Client: The target is the putative Se/S carrier protein-like domain-containing protein from Bacillota: MEEYGLTTFKSTQFALQGESILKEEKIIFKTIPTPREVSQSCGLALLFGIDDIEEVKNLIEEKRLNIDGLYKYTKENHRAKAEKIL

The starting nanobody, numbered sequentially along its chain, is: QVQLVESGGGLVQPGGSLRLSCAASGFSLDRYSNYWVRQAPGKGPEWLSHMNSRGRIIKYTDSVKGRFTISRDNAKNTLYLQMNSLKPDDTAVYYCVAKFALGHGLEYWGQGTQVTVSS

Folding the sequences together gives this model.
Amino acid sequence: MEEYGLTTFKSTQFALQGESILKEEKIIFKTIPTPREVSQSCGLALLFGIDDIEEVKNLIEEKRLNIDGLYKYTKENHRAKAEKIL
Amino acid sequence: QVQLVESGGGLVQPGGSLRLSCAASGFSLDRYSNYWVRQAPGKGPEWLSHMNSRGRIIKYTDSVKGRFTISRDNAKNTLYLQMNSLKPDDTAVYYCVAKFALGHGLEYWGQGTQVTVSS
């Protein structure tokens, strides 16, 4: 079972700003197309470790990230699930 | 060659303390989330504590909160578990675990170290 944190964004600009902030904070992440399980109209999402969710949540609360949603994203046996946190 | 080696286990009386060490080789612990897990005889694994790769987020399960402390020395590439106020229920094999944030569920486990709390 794979578990991740996932942030989605309303625009490409917010996603790029998010990348810069996660790089600055040295949080390991990957930029991916927004997964189907989240059903966003378009955009880029940031995928990061499950154990970094609280740190990313703190950045969101400090308004350093402008997100559409924050999720726990899990994958098991070719199935994926997104559980909304914010 | 990737390896995690736990040490510091042993026999201790109730109320005593032990410090477990987990030395990593072949990779840097600060690139991984680090965990302590224990398994008592006949029971499933209990995930006790972890820290994220940066060491900024630290979590404990309720059964050990306030008694156990996770820490890491990046220069020695070693994870620690300070265990205070030990109880007979803490008797178990203790493992350290390293998980890469984007590693598709890849986990590295040590061999474990036995902790026995008995009078």

Consultant: All structures and outcomes here are computed, and none has been checked by experiment.

Client: What does Y35->K + I57->V + K59->R do? The binder's Y35 hydrogen-bonds to the target's D51, and in CDR2, I57 rests against target E54 and E55 while K59 forms a salt bridge with E54.

Consultant: Computed binding goes down, and the candidate has no reliable docked position. Positive charge might seem to suit these acidic residues, but lysine and arginine may not reproduce the original geometry. The starting design remains the parent.

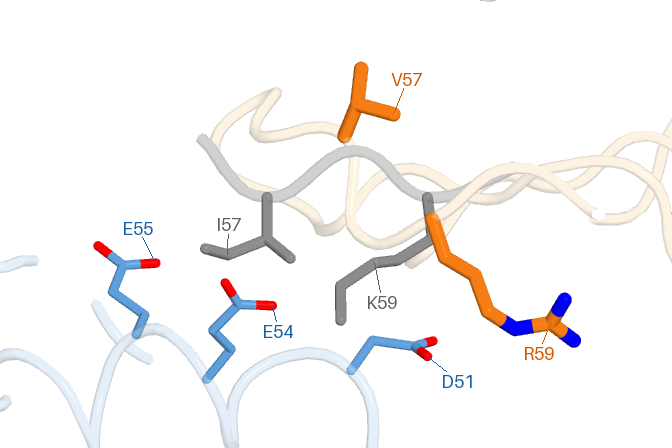
I57->V + K59->R laid onto the parent's pose near target D51, E54 and E55, with old side chains gray, new ones orange and target residues blue. Here and below, any dashes link polar atoms that lie close in one sampled model; some don't hold up in repeat predictions, and the text doesn't count them.

Client: And S33->E + N52->R + F100->I + G105->F? S33 in CDR1 and N52 both touch the target's D51, S33 through a hydrogen bond, and N52 hydrogen-bonds to D52 and E55. In CDR3, F100 lies against target I28, and G105 has no lasting contact.

Consultant: This lowers computed binding, leaving the pose uncertain. Glutamate beside the target's D51 could be repelled, though any of the mutations may contribute.

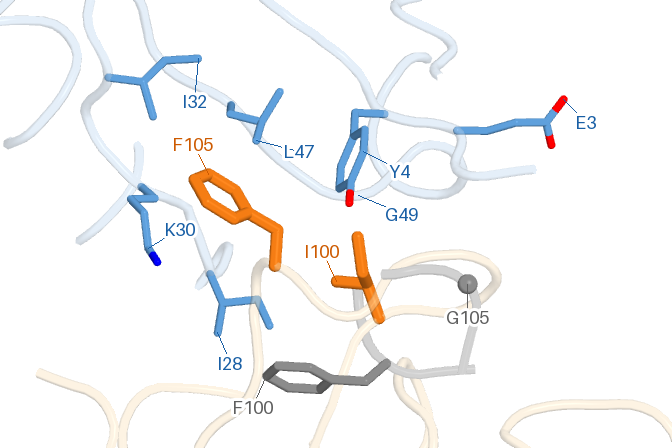
F100->I + G105->F, with target Y4, I28, K30 and L47.

Client: What about S33->Y + R54->T? S33 has its bond to the target's D51, and R54 leans on target K26.

Consultant: Computed binding goes up, making this the parent. Y33 lies against the target's G49, D51 and D52, hydrogen-bonding to D52 and the backbone of I50 and D51. T54 touches target I27 and hydrogen-bonds to E55. The binder's N52 stops packing against D51, and A101 leaves I28. The added hydrogen bonds probably outweigh those losses, and removing an arginine from beside a lysine may help too.

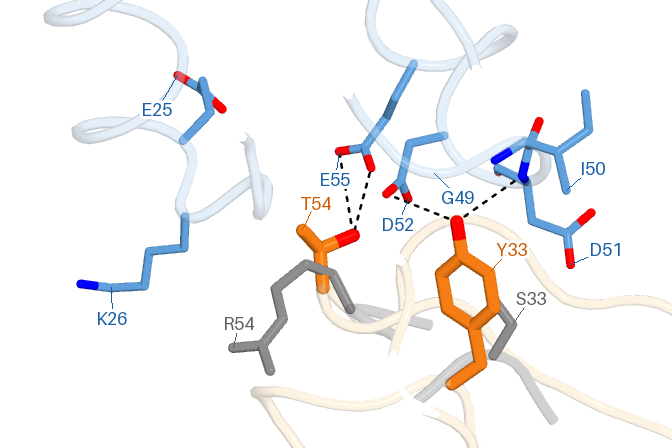
S33->Y + R54->T, with target K26, G49, I50, D51, D52 and E55.

Client: How does R31->Y + T54->I + L102->G fare? R31 touches the target's I28, T54 bonds to E55, and L102 in CDR3 nestles against target Y4, I28, F29, L47 and F48.

Consultant: Computed binding drops sharply, with no dependable pose. Glycine removes the side chain covering a largely hydrophobic patch, and isoleucine cannot make threonine's hydrogen bond. Either could be costly.

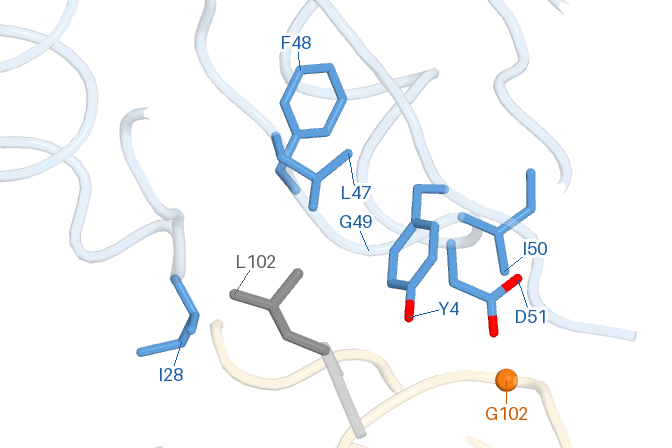
L102->G laid onto the parent's pose, near target Y4, I28, L47 and F48.

Client: Consider Y33->F + I57->A. Y33 bonds to the target's I50, D51 and D52, while I57 rests on E54 and E55.

Consultant: There is a large fall in computed binding. F33 still lies against target G49, D51 and D52 but makes no hydrogen bonds, and A57 only grazes D51. The missing hydroxyl and the lost packing probably both matter.

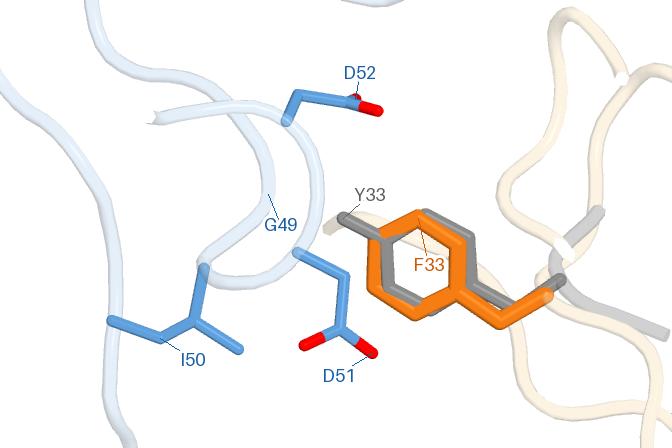
Y33->F, with target G49, I50, D51 and D52.

Client: What happens with T54->S + F100->S + L102->G? T54 meets the target's I27 and E55, F100 meets I28, and L102 covers the hydrophobic patch.

Consultant: Computed binding goes far down, and no clear pose emerges. Every side chain shrinks, and stripping both hydrophobic groups from around the target's I28 is a likely cause.

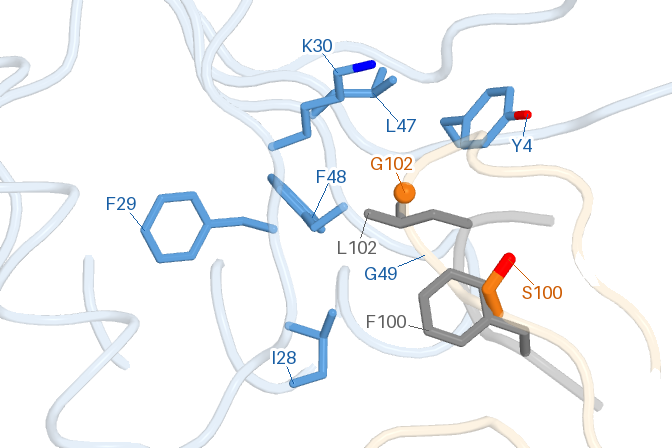
F100->S + L102->G, with target I28, F29, L47 and F48.

Client: And S53->Y + L102->N? S53 only brushes the target's I28, while L102 sits against it and its neighbours.

Consultant: The loss in computed binding is large, and the pose is unresolved. Asparagine is near leucine's size but polar, so it probably suits this patch poorly. Tyrosine at 53 could also crowd the interface.

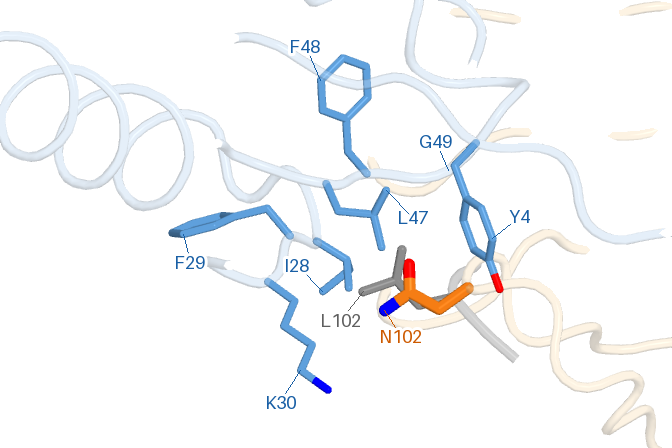
L102->N laid onto the parent's pose, near target I28, F29, L47 and F48.

Client: What of R31->G + Y33->L + N52->H + S53->R? R31 and, faintly, S53 touch the target's I28. Y33 bonds around D51, and N52 to D52 and E55.

Consultant: Computed binding falls steeply, without a trustworthy pose. Leucine lacks tyrosine's hydroxyl, and histidine may not fit asparagine's place, so the hydrogen-bond network plausibly suffers.

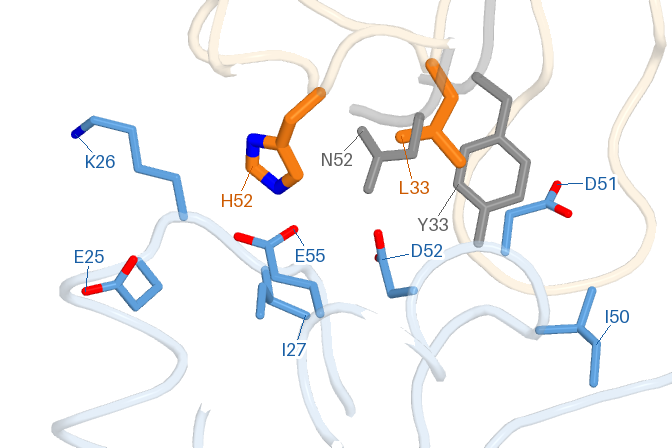
Y33->L + N52->H, with target I50, D51, D52 and E55.

Client: How about R31->E + I57->R + A101->P? R31 touches the target's I28, I57 lies on E54 and E55, and A101 skims Y4, G49 and D52.

Consultant: Computed binding rises, and all three mutations carry forward. E31 keeps the contact with target I28, P101 also reaches I28, and R57 rests against E54. Arginine may suit that acidic helix, although no salt bridge appears, and proline may stiffen CDR3. Their contributions cannot be separated.

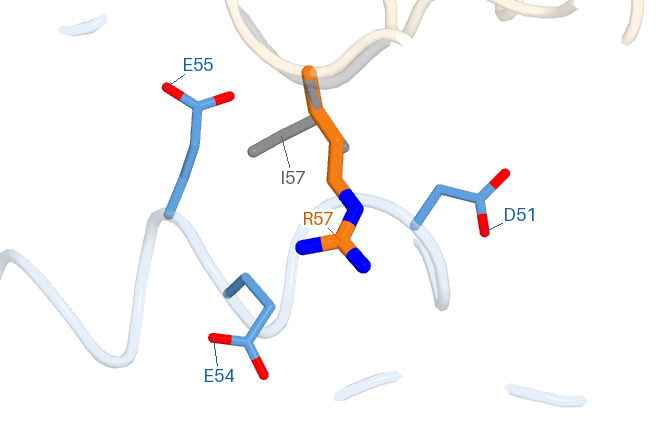
I57->R, with target D51, E54 and E55.

Client: What does R57->S + F100->Y + H104->D do? R57 touches the target's E54, F100 touches I28, and H104 hydrogen-bonds to E2.

Consultant: Computed binding stays about level, so the parent is kept. Y100 holds the contact with target I28, S57 just grazes D51, and D104 puts negative charge near E2. The contacts look poorer and don't explain the result, though it suggests R57 and H104 are not essential.

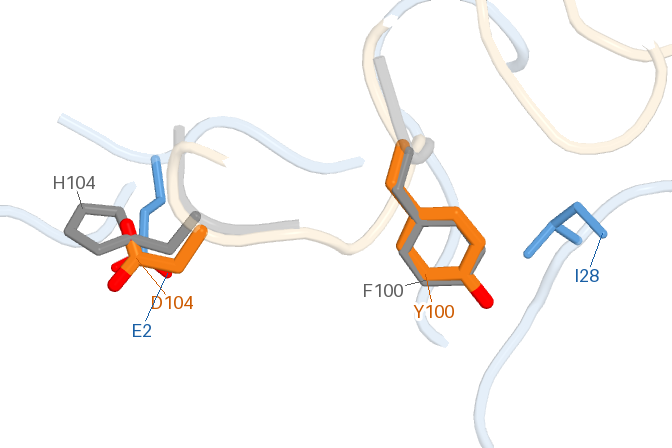
F100->Y + H104->D, with target E2 and I28.

Client: And Y33->F + F100->Y? Y33 now bonds to the backbone of target G49, I50 and D51, as well as to D52. F100 rests on I28.

Consultant: Down goes computed binding. Both rings keep their packing, and the binder's H50 gains packing against target D51, but the hydrogen bonds at 33 vanish. Since Y100 was tolerated in the previous candidate, the lost hydroxyl at 33 is the likelier cause.

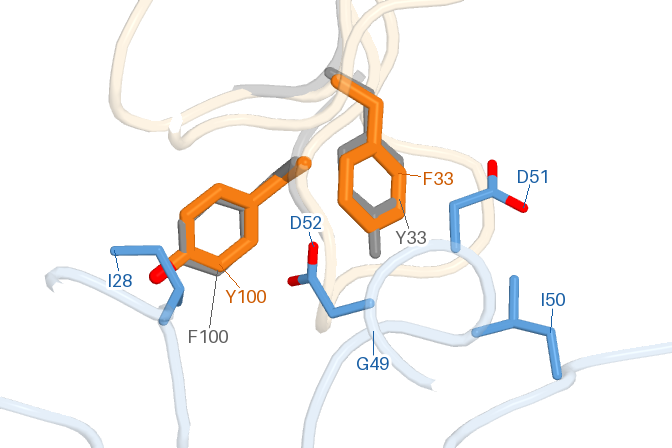
Y33->F + F100->Y, with target I28, G49, I50, D51 and D52.

Client: What about Y32->F + G103->D + G105->R + L106->I? Y32 is in CDR1, the others are in CDR3, and none touches the target consistently.

Consultant: Computed binding goes up, and this becomes the parent. D103 brushes the target's Y4, and the other new residues make no regular contact. P101 loses target I28, while L102 loses Y4 and L47. The contacts don't account for the gain, though replacing glycines might steady the loop.

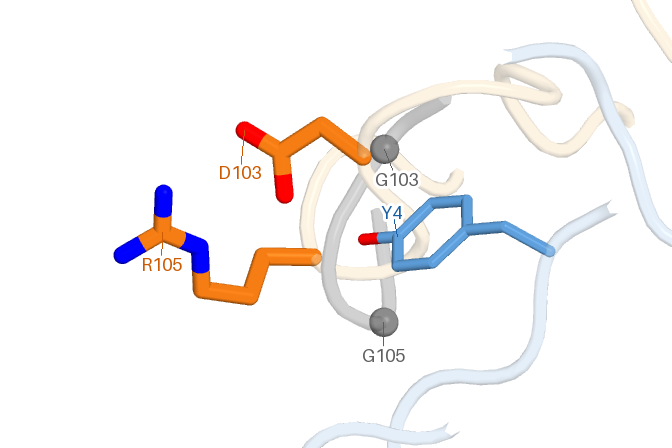
G103->D + G105->R, with target Y4.

Client: How does Y33->S + H104->D do? Y33 bonds along the target's G49 to D52, and H104 now hardly reaches E3.

Consultant: It reduces computed binding. S33 hydrogen-bonds only to target D51, which the binder's Y35 now bonds to and H50 packs against. D104 touches target E2 and Y4 and makes backbone-involving hydrogen bonds with E3 and Y4. However, F100 leaves I28, and the binder's D103 comes near the like-charged E2. The new contacts apparently cannot offset these changes and the loss of tyrosine's reach.

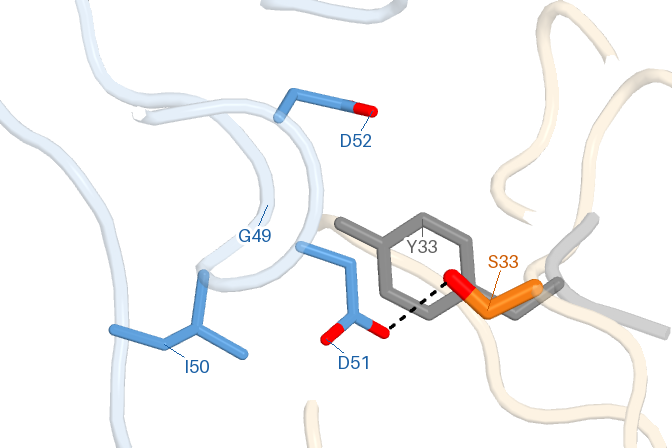
Y33->S, with target G49, I50, D51 and D52.

Client: And Y33->A + L102->E? Y33 has those same bonds, and L102 now lies against the target's I28, F29, K30 and F48.

Consultant: Computed binding plunges, and no pose is convincing. Alanine gives up both ring and hydroxyl, while glutamate brings charge to a mostly hydrophobic surface, probably a poor trade even with target K30 nearby.

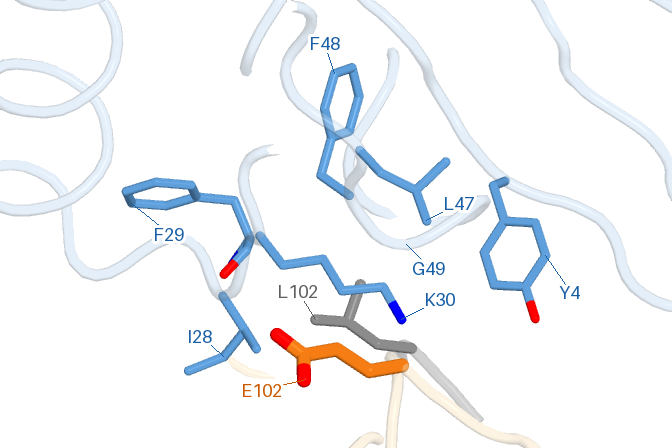
L102->E laid onto the parent's pose, near target I28, F29, K30 and F48.

Client: What comes of E31->D + N52->Y + S53->Q + L102->F? E31, L102 and, lightly, S53 touch the target's I28, and N52 bonds to D52 and E55.

Consultant: Computed binding goes down heavily, with the pose in doubt. Phenylalanine is hydrophobic but may be the wrong shape for leucine's site, and tyrosine at 52 may be too bulky to keep asparagine's bonds.

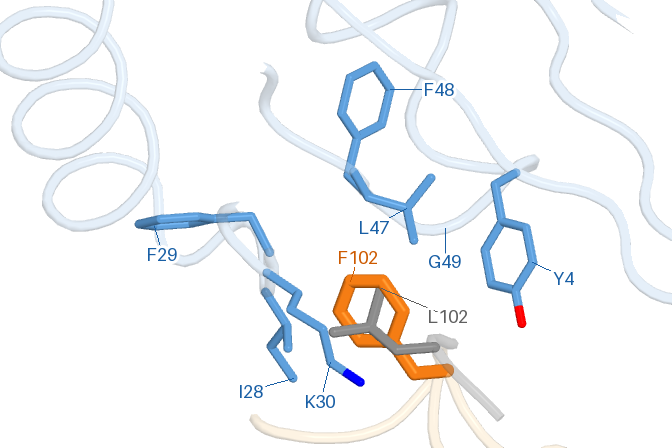
L102->F, with target I28, F29, K30 and F48.

Client: And Y33->W + T54->I + R57->S + L102->F? Y33 bonds around the target's D51, T54 bonds to E55, R57 rests on E54 and E55, and L102 covers the hydrophobic patch.

Consultant: Computed binding is far lower, and the candidate finds no settled pose. Hydroxyls go at 33 and 54 while bulk arrives at 33 and 102, so lost bonds and crowding are both plausible.

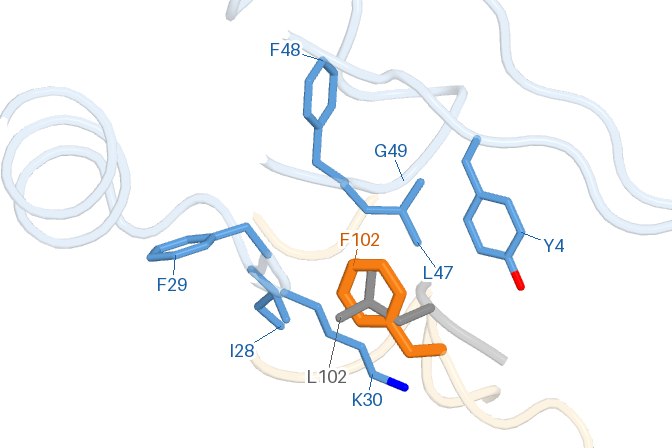
L102->F, with target Y4, I28, L47 and F48.

Client: Which design comes out best, and what does this target want?

Consultant: The best carries R31->E + Y32->F + S33->Y + R54->T + I57->R + A101->P + G103->D + G105->R + L106->I. Its computed binding is far above the starting design's, and its interface is predicted with confidence.

Its sequence is: QVQLVESGGGLVQPGGSLRLSCAASGFSLDEFYNYWVRQAPGKGPEWLSHMNSTGRRIKYTDSVKGRFTISRDNAKNTLYLQMNSLKPDDTAVYYCVAKFPLDHRIEYWGQGTQVTVSS

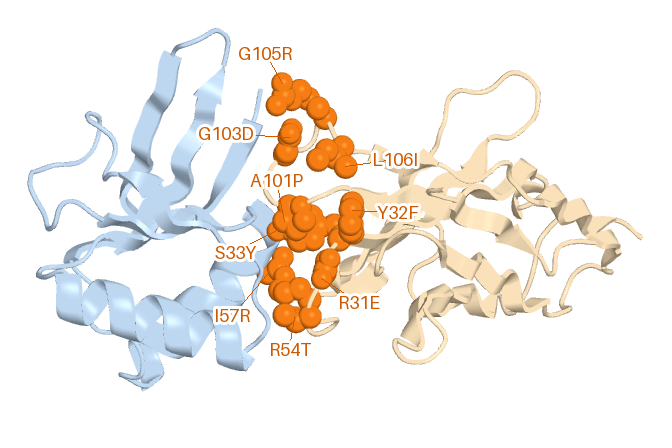
The final complex, with the target pale blue, the binder pale orange and side chains that differ from the start as orange spheres.

Consultant: The predictions favor hydrogen-bonding and basic side chains facing the target's acidic helix. The binder's Y33 supplies a ring and a hydroxyl along target G49 to D52, and every candidate replacing it loses computed binding. The binder's H50 bonds to target D51, N52 to D52 and E55, and T54 to E55. R56, never varied, forms salt bridges with target E25 and E55, while position 57 seems more tolerant.

Beside this, they favor hydrophobic cover around the target's I28, with an aromatic ring at binder position 100 and leucine at 102, which also reaches target F29, K30 and F48.

They disfavor losing the hydroxyl at 33 or 54, enlarging N52, and making L102 smaller, polar, charged or aromatic. These mutations always come with others, so each preference is an inference.